Researcher: The target is GTP-dependent dephospho-CoA kinase from Candidatus Bathyarchaeota archaeon.

Target sequence: MKIIYAITPELRKTLKTPFGILLCGTFPESMKKFATIVEERKPPKIVTVGDTVTRNLHRHGISPQLSITDNRSMRKPIRPTIYPVDKIVKVKNPQGTITEEAAKAVHEAILKSEKVQIRVDGEEDLLTIIAVLNSPEKTLVVYGQPYEGMVVVEVTAEKKAEASRILEAMKVRKPK

Starting minibinder: NLEQARRIFLFSLEETMIAAADYRRSGSPEDRRRYEWARRQFFAALRELLEAIFGPELVNRLLQ

Here is the predicted structure of the unmutated complex.
């Protein structure tokens, strides 16, 4: 296991701001807004990060091409949900870090047309940054904002540049 | 549709019951937040189900 990025206290404060558009409200409210966005923007791919947003999309008939989950909801293990995917990949990604294996798994899954679920042993939230950096433009990367709703990041050149700057600031000088 | 609304409702009921039991055992502020959030999802899912059965106009009139 090789850690290549680690969050700093300064970056943690910056990353508390939603990385995209916050869709506030209950799940029916935020999913209605999300469905409108999908209809309007017709994204080439949808990527979910987190168990709740993945479940909510599937239950509303939207099947993401890539789902990144850790089988936990709010610090508690949850009952595994079986999604219709072509491949399941398991990676280790300790809290506050991005490992080489996790970053590679996200990158490879985005490049393929098959539907992939990445199951993370650890914490998956920072992999949102990798998903934004590596996804084709117009891709929607979706993650949950606890107790508020969901955040939708449309991948643009500007968001990729922002993601790249964040990762550069997170670089581990001597990878483990 | 009705079947989708029914499944979401039943899931939210189960989640709320689990969260309520967790909060009852721990009394912790975090478990209270989880329970309160789950309750909000439950009532939203219930409203969606009622609207699927009776139509939004009738439900709006009865719940104002």
């Amino acid at each position: 296991m090789k850690i290549i990025y680690a969050i700093t206290p300064e970056l943690r404060k910056t990353l508390k701001t939603p990385f995209g558009i916050l869709l506030c409200g209950t799940f029916p409210e935020s999913m209605k807004k999300f469905a409108t966005i999908v209809e309007e923007r017709k994204p080439p791919k949808i990527v979910t990060v987190g168990d709740t947003v993945t479940r909510n999309l599937h239950r509303h008939g939207i099947s993401p091409q890539l789902s990144i989950t850790d089988n936990r909801s709010m610090r508690k293990p949850i009952r595994p949900t079986i999604y219709p995917v072509d491949k399941i990949v398991k990676v280790k990604n300790p809290q506050g870090t991005i490992t080489e294996e996790a970053a590679k798994a996200v990158h490879e899954a985005i490049l393929k047309s098959e539907k992939v679920q990445i199951r993370v042993d650890g914490e998956e939230d920072l992999l949102t940054i990798i998903a934004v950096l590596n996804s084709p433009e117009k891709t929607l990367v979706v993650y949950g904002q606890p107790y508020e709703g969901m955040v939708v990041v449309e991948v643009t050149a500007e968001k990729k540049a922002e993601a790249s700057r964040i990762l550069e600031a997170m670089k581990v000088r001597k990878p483990k | 549709n009705l079947e989708q609304a029914r499944r979401i409702f039943l899931f939210s009921l189960e989640e709320t019951m689990i969260a309520a039991a967790d909060y009852r055992r721990s009394g912790s502020p975090e478990d209270r937040r989880r329970y309160e959030w789950a309750r909000r999802q439950f009532f939203a899912a219930l409203r969606e189900l009622l609207e699927a059965i009776f139509g939004p106009e009738l439900v709006n009139r009865l719940l104002q």

Modeller: Every structure and every effect on binding described here comes from computation, not from measurement.

Researcher: What does the binder substitution Gln41Asp, in helix 2, do?

Modeller: It ranks far lower than the starting design, which remains the baseline. Gln41 lies against the target's Thr26 and Phe27 and hydrogen-bonds to the Phe27 backbone. With aspartate, the binder has no reliable placement. A carboxylate cannot donate a hydrogen bond as an amide can, which may be the problem.

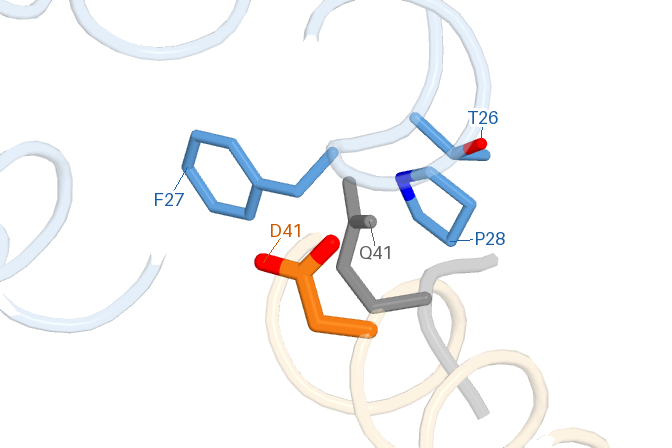
Gln41Asp beside target Thr26, Phe27 and Pro28, with the old side chain gray, the new one orange and target residues blue. These views use one predicted model apiece and draw its polar contacts as dashes; some don't hold up in repeat predictions, and the text doesn't count them.

Researcher: And a positive charge there, Gln41Arg?

Modeller: Predicted affinity falls sharply, again without a dependable bound structure. Arginine can donate hydrogen bonds, but its length and charge probably suit the spot beside target Phe27 poorly.

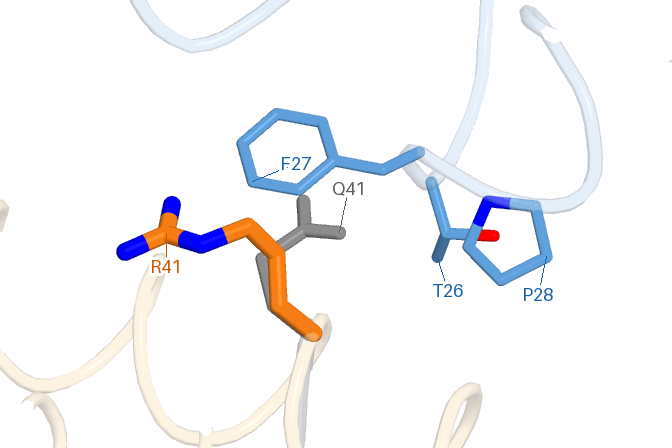
Gln41Arg, overlaid on the earlier design's pose, with target Thr26, Phe27 and Pro28.

Researcher: What about the neighbouring position, Arg40Met?

Modeller: Predicted binding is improved, and this becomes the baseline. Arg40 only grazes the target's Thr26, whereas methionine settles against it. A flexible, nonpolar side chain plausibly makes a better partner for threonine's methyl group.

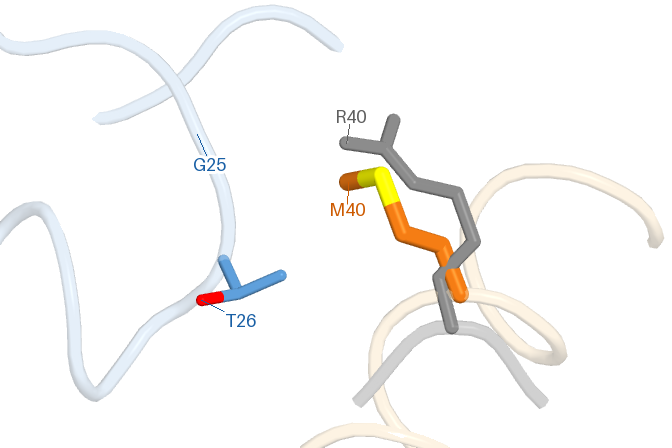
Arg40Met near target Gly25 and Thr26.

Researcher: How does Glu30Leu fare, early in helix 2?

Modeller: It is inferior by the score and is dropped. Either side chain only brushes target Tyr147. Elsewhere, binder Arg33 gains a salt bridge to target Glu148, while binder Arg34 loses its packing against target Met74. The cost may lie in that rearrangement.

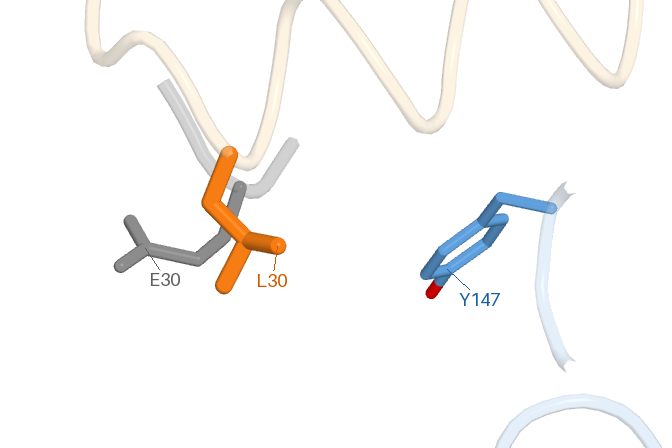
Glu30Leu beside target Tyr147.

Researcher: What happens with a smaller aromatic in mid-helix, Trp37Phe?

Modeller: That is expected to be a much weaker binder. Trp37 rests against the target's Tyr147 and Glu148, and the phenylalanine variant cannot be placed with confidence. The broader indole ring seems necessary to cover this surface, so tryptophan stays.

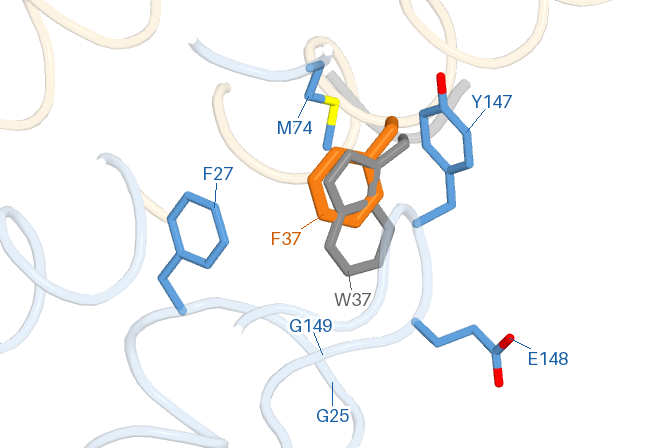
Trp37Phe among target residues including Phe27, Met74, Tyr147 and Glu148.

Researcher: And Glu15Leu, on helix 1?

Modeller: Predicted binding is greatly reduced. In the baseline, Glu15 hydrogen-bonds to target Ser73 and touches target Met74. Leucine leaves the binding mode uncertain, suggesting that this position needs a polar group.

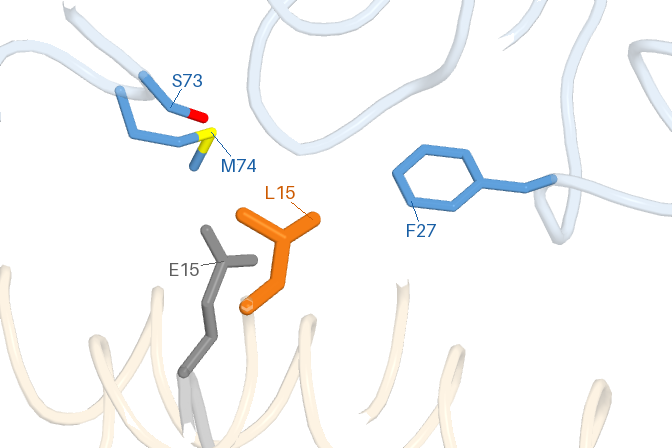
Glu15Leu with target Phe27, Ser73 and Met74.

Researcher: What does Ala44Trp do, further along helix 2?

Modeller: It ranks far lower. Alanine's methyl group sits against the target's Thr26 and Pro28, and no convincing complex emerges with tryptophan. The helix probably approaches too closely here to admit a bulky ring.

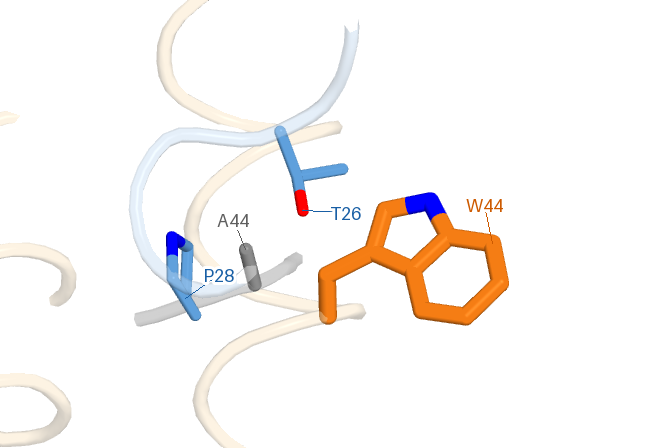
Ala44Trp next to target Thr26 and Pro28.

Researcher: How about shortening the amide with Gln41Asn?

Modeller: Predicted affinity rises, and Asn41 joins Met40 in the baseline. It keeps glutamine's packing against target Thr26 and Phe27 and the bond to the Phe27 backbone. Binder Gln4 and Ile8 now reach target His60, and binder Arg34 hydrogen-bonds to the backbone of target Met74, although binder Trp37 leaves target Glu148. The shorter link may seat the whole binder better.

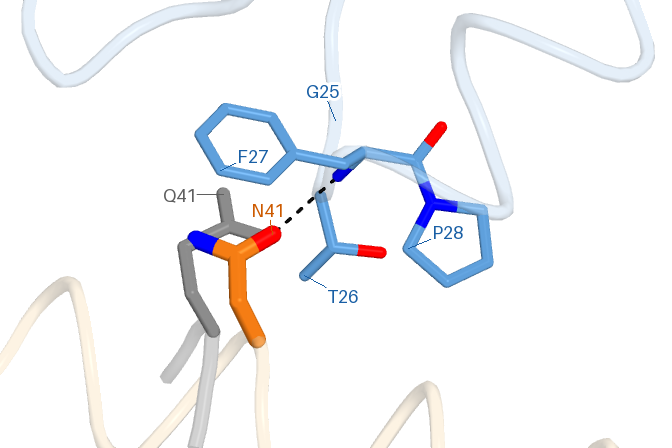
Gln41Asn alongside target Gly25, Thr26, Phe27 and Pro28.

Researcher: What if that position turns aromatic, with Asn41Phe?

Modeller: The variant is far inferior by the score. It has no trustworthy pose, but a likely reason is that phenylalanine adds bulk and cannot replace asparagine's hydrogen bond to the target's Phe27 backbone.

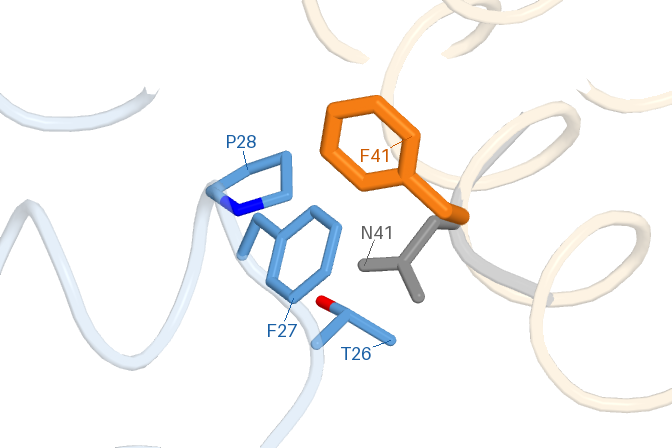
Asn41Phe, superimposed on the earlier design's pose, with target Thr26, Phe27 and Pro28.

Researcher: And Arg34Tyr, in helix 2?

Modeller: Predicted affinity falls steeply. Arg34 bonds to the target's Met74 backbone and lies against its Met74, Lys76 and Tyr147. Tyrosine would remove the like charge beside target Lys76, yet it yields no reliable complex. Arginine's contacts apparently outweigh that repulsion.

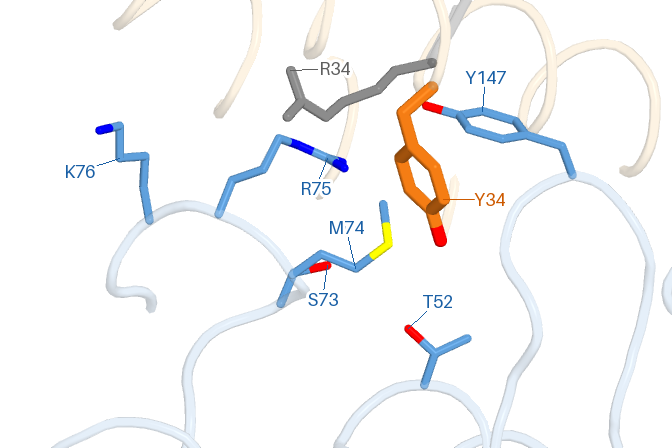
Arg34Tyr amid target residues including Met74, Arg75, Lys76 and Tyr147.

Researcher: What comes of Ala44Met?

Modeller: It ranks far below the baseline. Methionine retains alanine's contacts with target Thr26 and Pro28 and adds target Glu29, while binder Glu30 loses a hydrogen bond to target Tyr147. As with tryptophan, size is the likely difficulty: touching more of the target need not mean fitting it better.

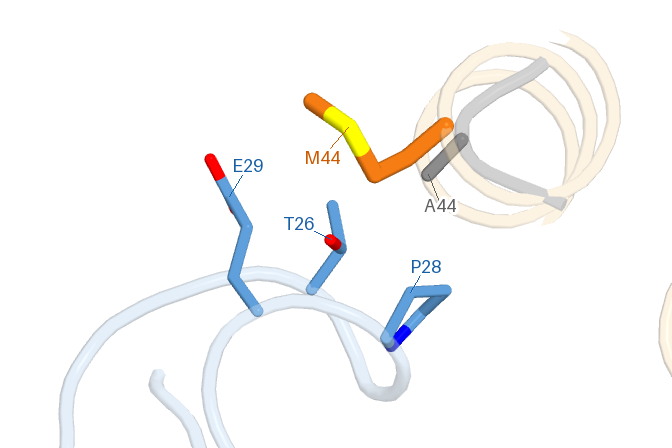
Ala44Met near target Thr26, Pro28 and Glu29.

Researcher: What about Glu48Gln, one helical turn further on?

Modeller: This is expected to be a stronger binder and is carried forward. Glu48 touches target Pro28 and forms a salt bridge with target Lys32. Glutamine gives up the bridge but stays against that proline and hydrogen-bonds to its backbone, whose carbonyl needs a donor that glutamate lacks. That bond may explain the gain. Binder Trp37 also picks up target Thr26, while binder Glu30 loses its bond to target Tyr147.

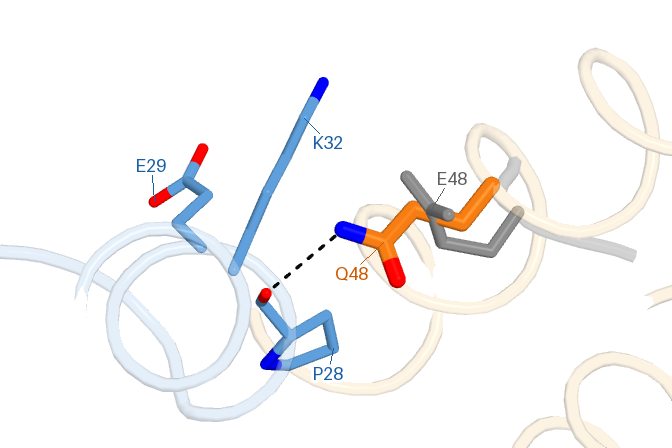
Glu48Gln with target Pro28, Glu29 and Lys32.

Researcher: How does Asn41Gln, restoring the starting residue, compare on this baseline?

Modeller: Predicted binding is strongly reduced, so asparagine stays. Both amides make the same contacts with target Thr26 and Phe27. Binder Glu14 gains a salt bridge to target Arg79, and binder Trp37 trades target Thr26 for Glu148. The longer side chain may shift the binder, but the contacts don't explain so large a drop.

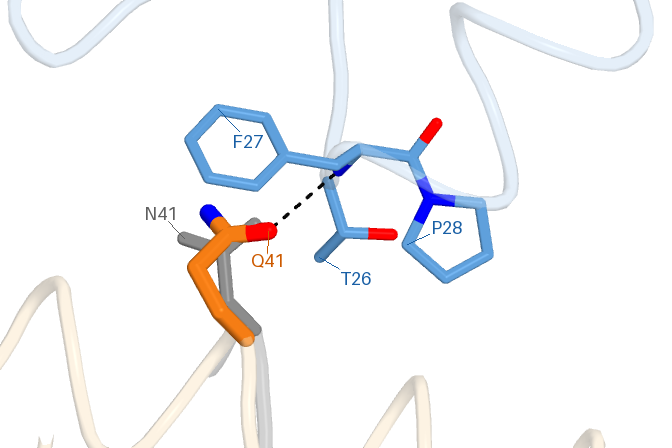
Asn41Gln beside target Thr26, Phe27 and Pro28.

Researcher: And a shorter acid on helix 1, Glu15Asp?

Modeller: This step ranks higher and sets a new baseline. By now Glu15 forms salt bridges with target Arg55 and Arg59. Aspartate keeps only the one to Arg59, and binder Asn41 gains contact with target Pro28. It may preserve a useful charge pair while letting the helices sit more snugly.

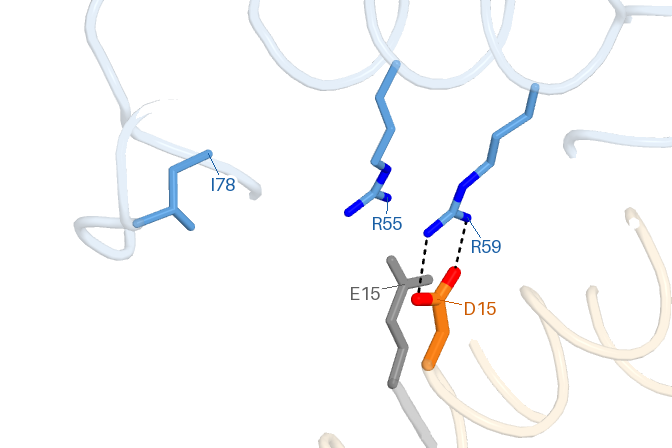
Glu15Asp near target Arg55, Arg59 and Ile78.

Researcher: What does Asn41Leu give?

Modeller: A much weaker binder is expected, with no well-defined placement. Leucine resembles asparagine in shape but cannot hydrogen-bond through its side chain to the target's Phe27 backbone, so shape alone appears insufficient.

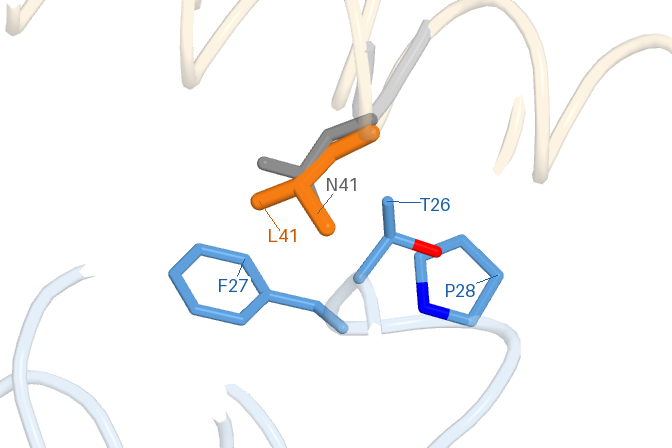
Asn41Leu, laid over the earlier design's pose, with target Thr26, Phe27 and Pro28.

Researcher: And Asn41Glu?

Modeller: By the score, it is far inferior. Glutamate still touches target Thr26 and Phe27, but loses target Pro28 and the backbone hydrogen bond. Binder Trp37 exchanges target Phe27 for Gly25, and binder Ile8 leaves target Arg59. As with aspartate, this points to a need for a neutral donor.

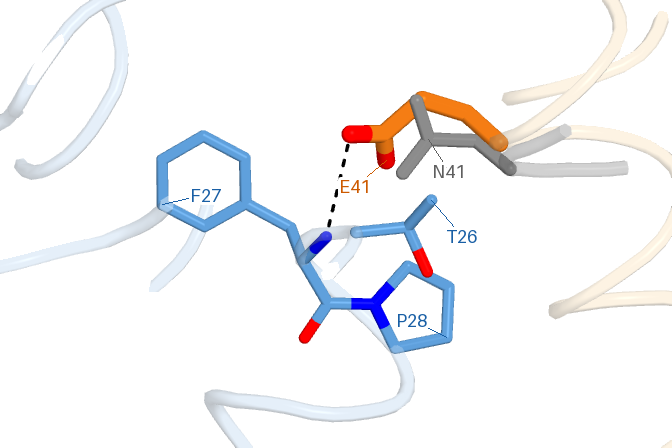
Asn41Glu next to target Thr26, Phe27 and Pro28.

Researcher: How does Arg34Lys, which keeps the charge, fare?

Modeller: Predicted affinity falls, and arginine is retained. Lysine loses the bond to the target's Met74 backbone and the packing against its Lys76, and sits near the like charge of target Arg75. Salt bridges from binder Asp22 and Asp31 to target Lys76 also disappear. Arginine's guanidinium group seems to offer more than charge.

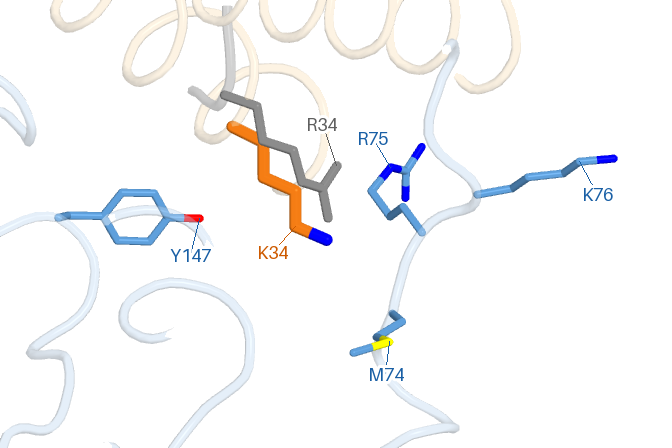
Arg34Lys with target Met74, Arg75, Lys76 and Tyr147.

Researcher: Which design is best overall?

Modeller: Glu15Asp+Arg40Met+Gln41Asn+Glu48Gln, which ranks far higher than the start and has a confidently predicted interface.

Final sequence: NLEQARRIFLFSLEDTMIAAADYRRSGSPEDRRRYEWARMNFFAALRQLLEAIFGPELVNRLLQ

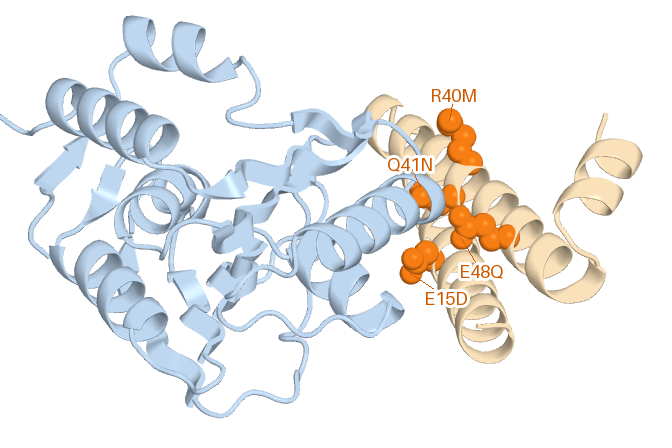
The whole final complex, with the target pale blue, the binder pale orange and side chains that differ from the start as orange spheres.

Researcher: So what does this target want from a binder?

Modeller: The predictions favor a close fit of helix 2 against the target's Thr26, Phe27 and Pro28. On the binder, that means a broad aromatic at Trp37, a flexible nonpolar chain at Met40, a small residue at Ala44, and neutral amides at Asn41 and Gln48 that bond to the target's backbone.

Around this core, binder Arg34 holds the backbone of target Met74, and binder acids meet target bases: Asp15 with Arg59, and Asp22 and Asp31 with Lys76. Binder Gln4, Ile8 and Phe11 cover the target's Arg59 and His60, though no step tests those positions, or Asp22 and Asp31, directly.

The predictions argue against bulk at binder position 44, a smaller ring at 37, leucine at 15 or 30, and lysine or tyrosine at 34. At 41, they disfavor every charged or hydrophobic replacement tried, and of the two amides they prefer the shorter asparagine.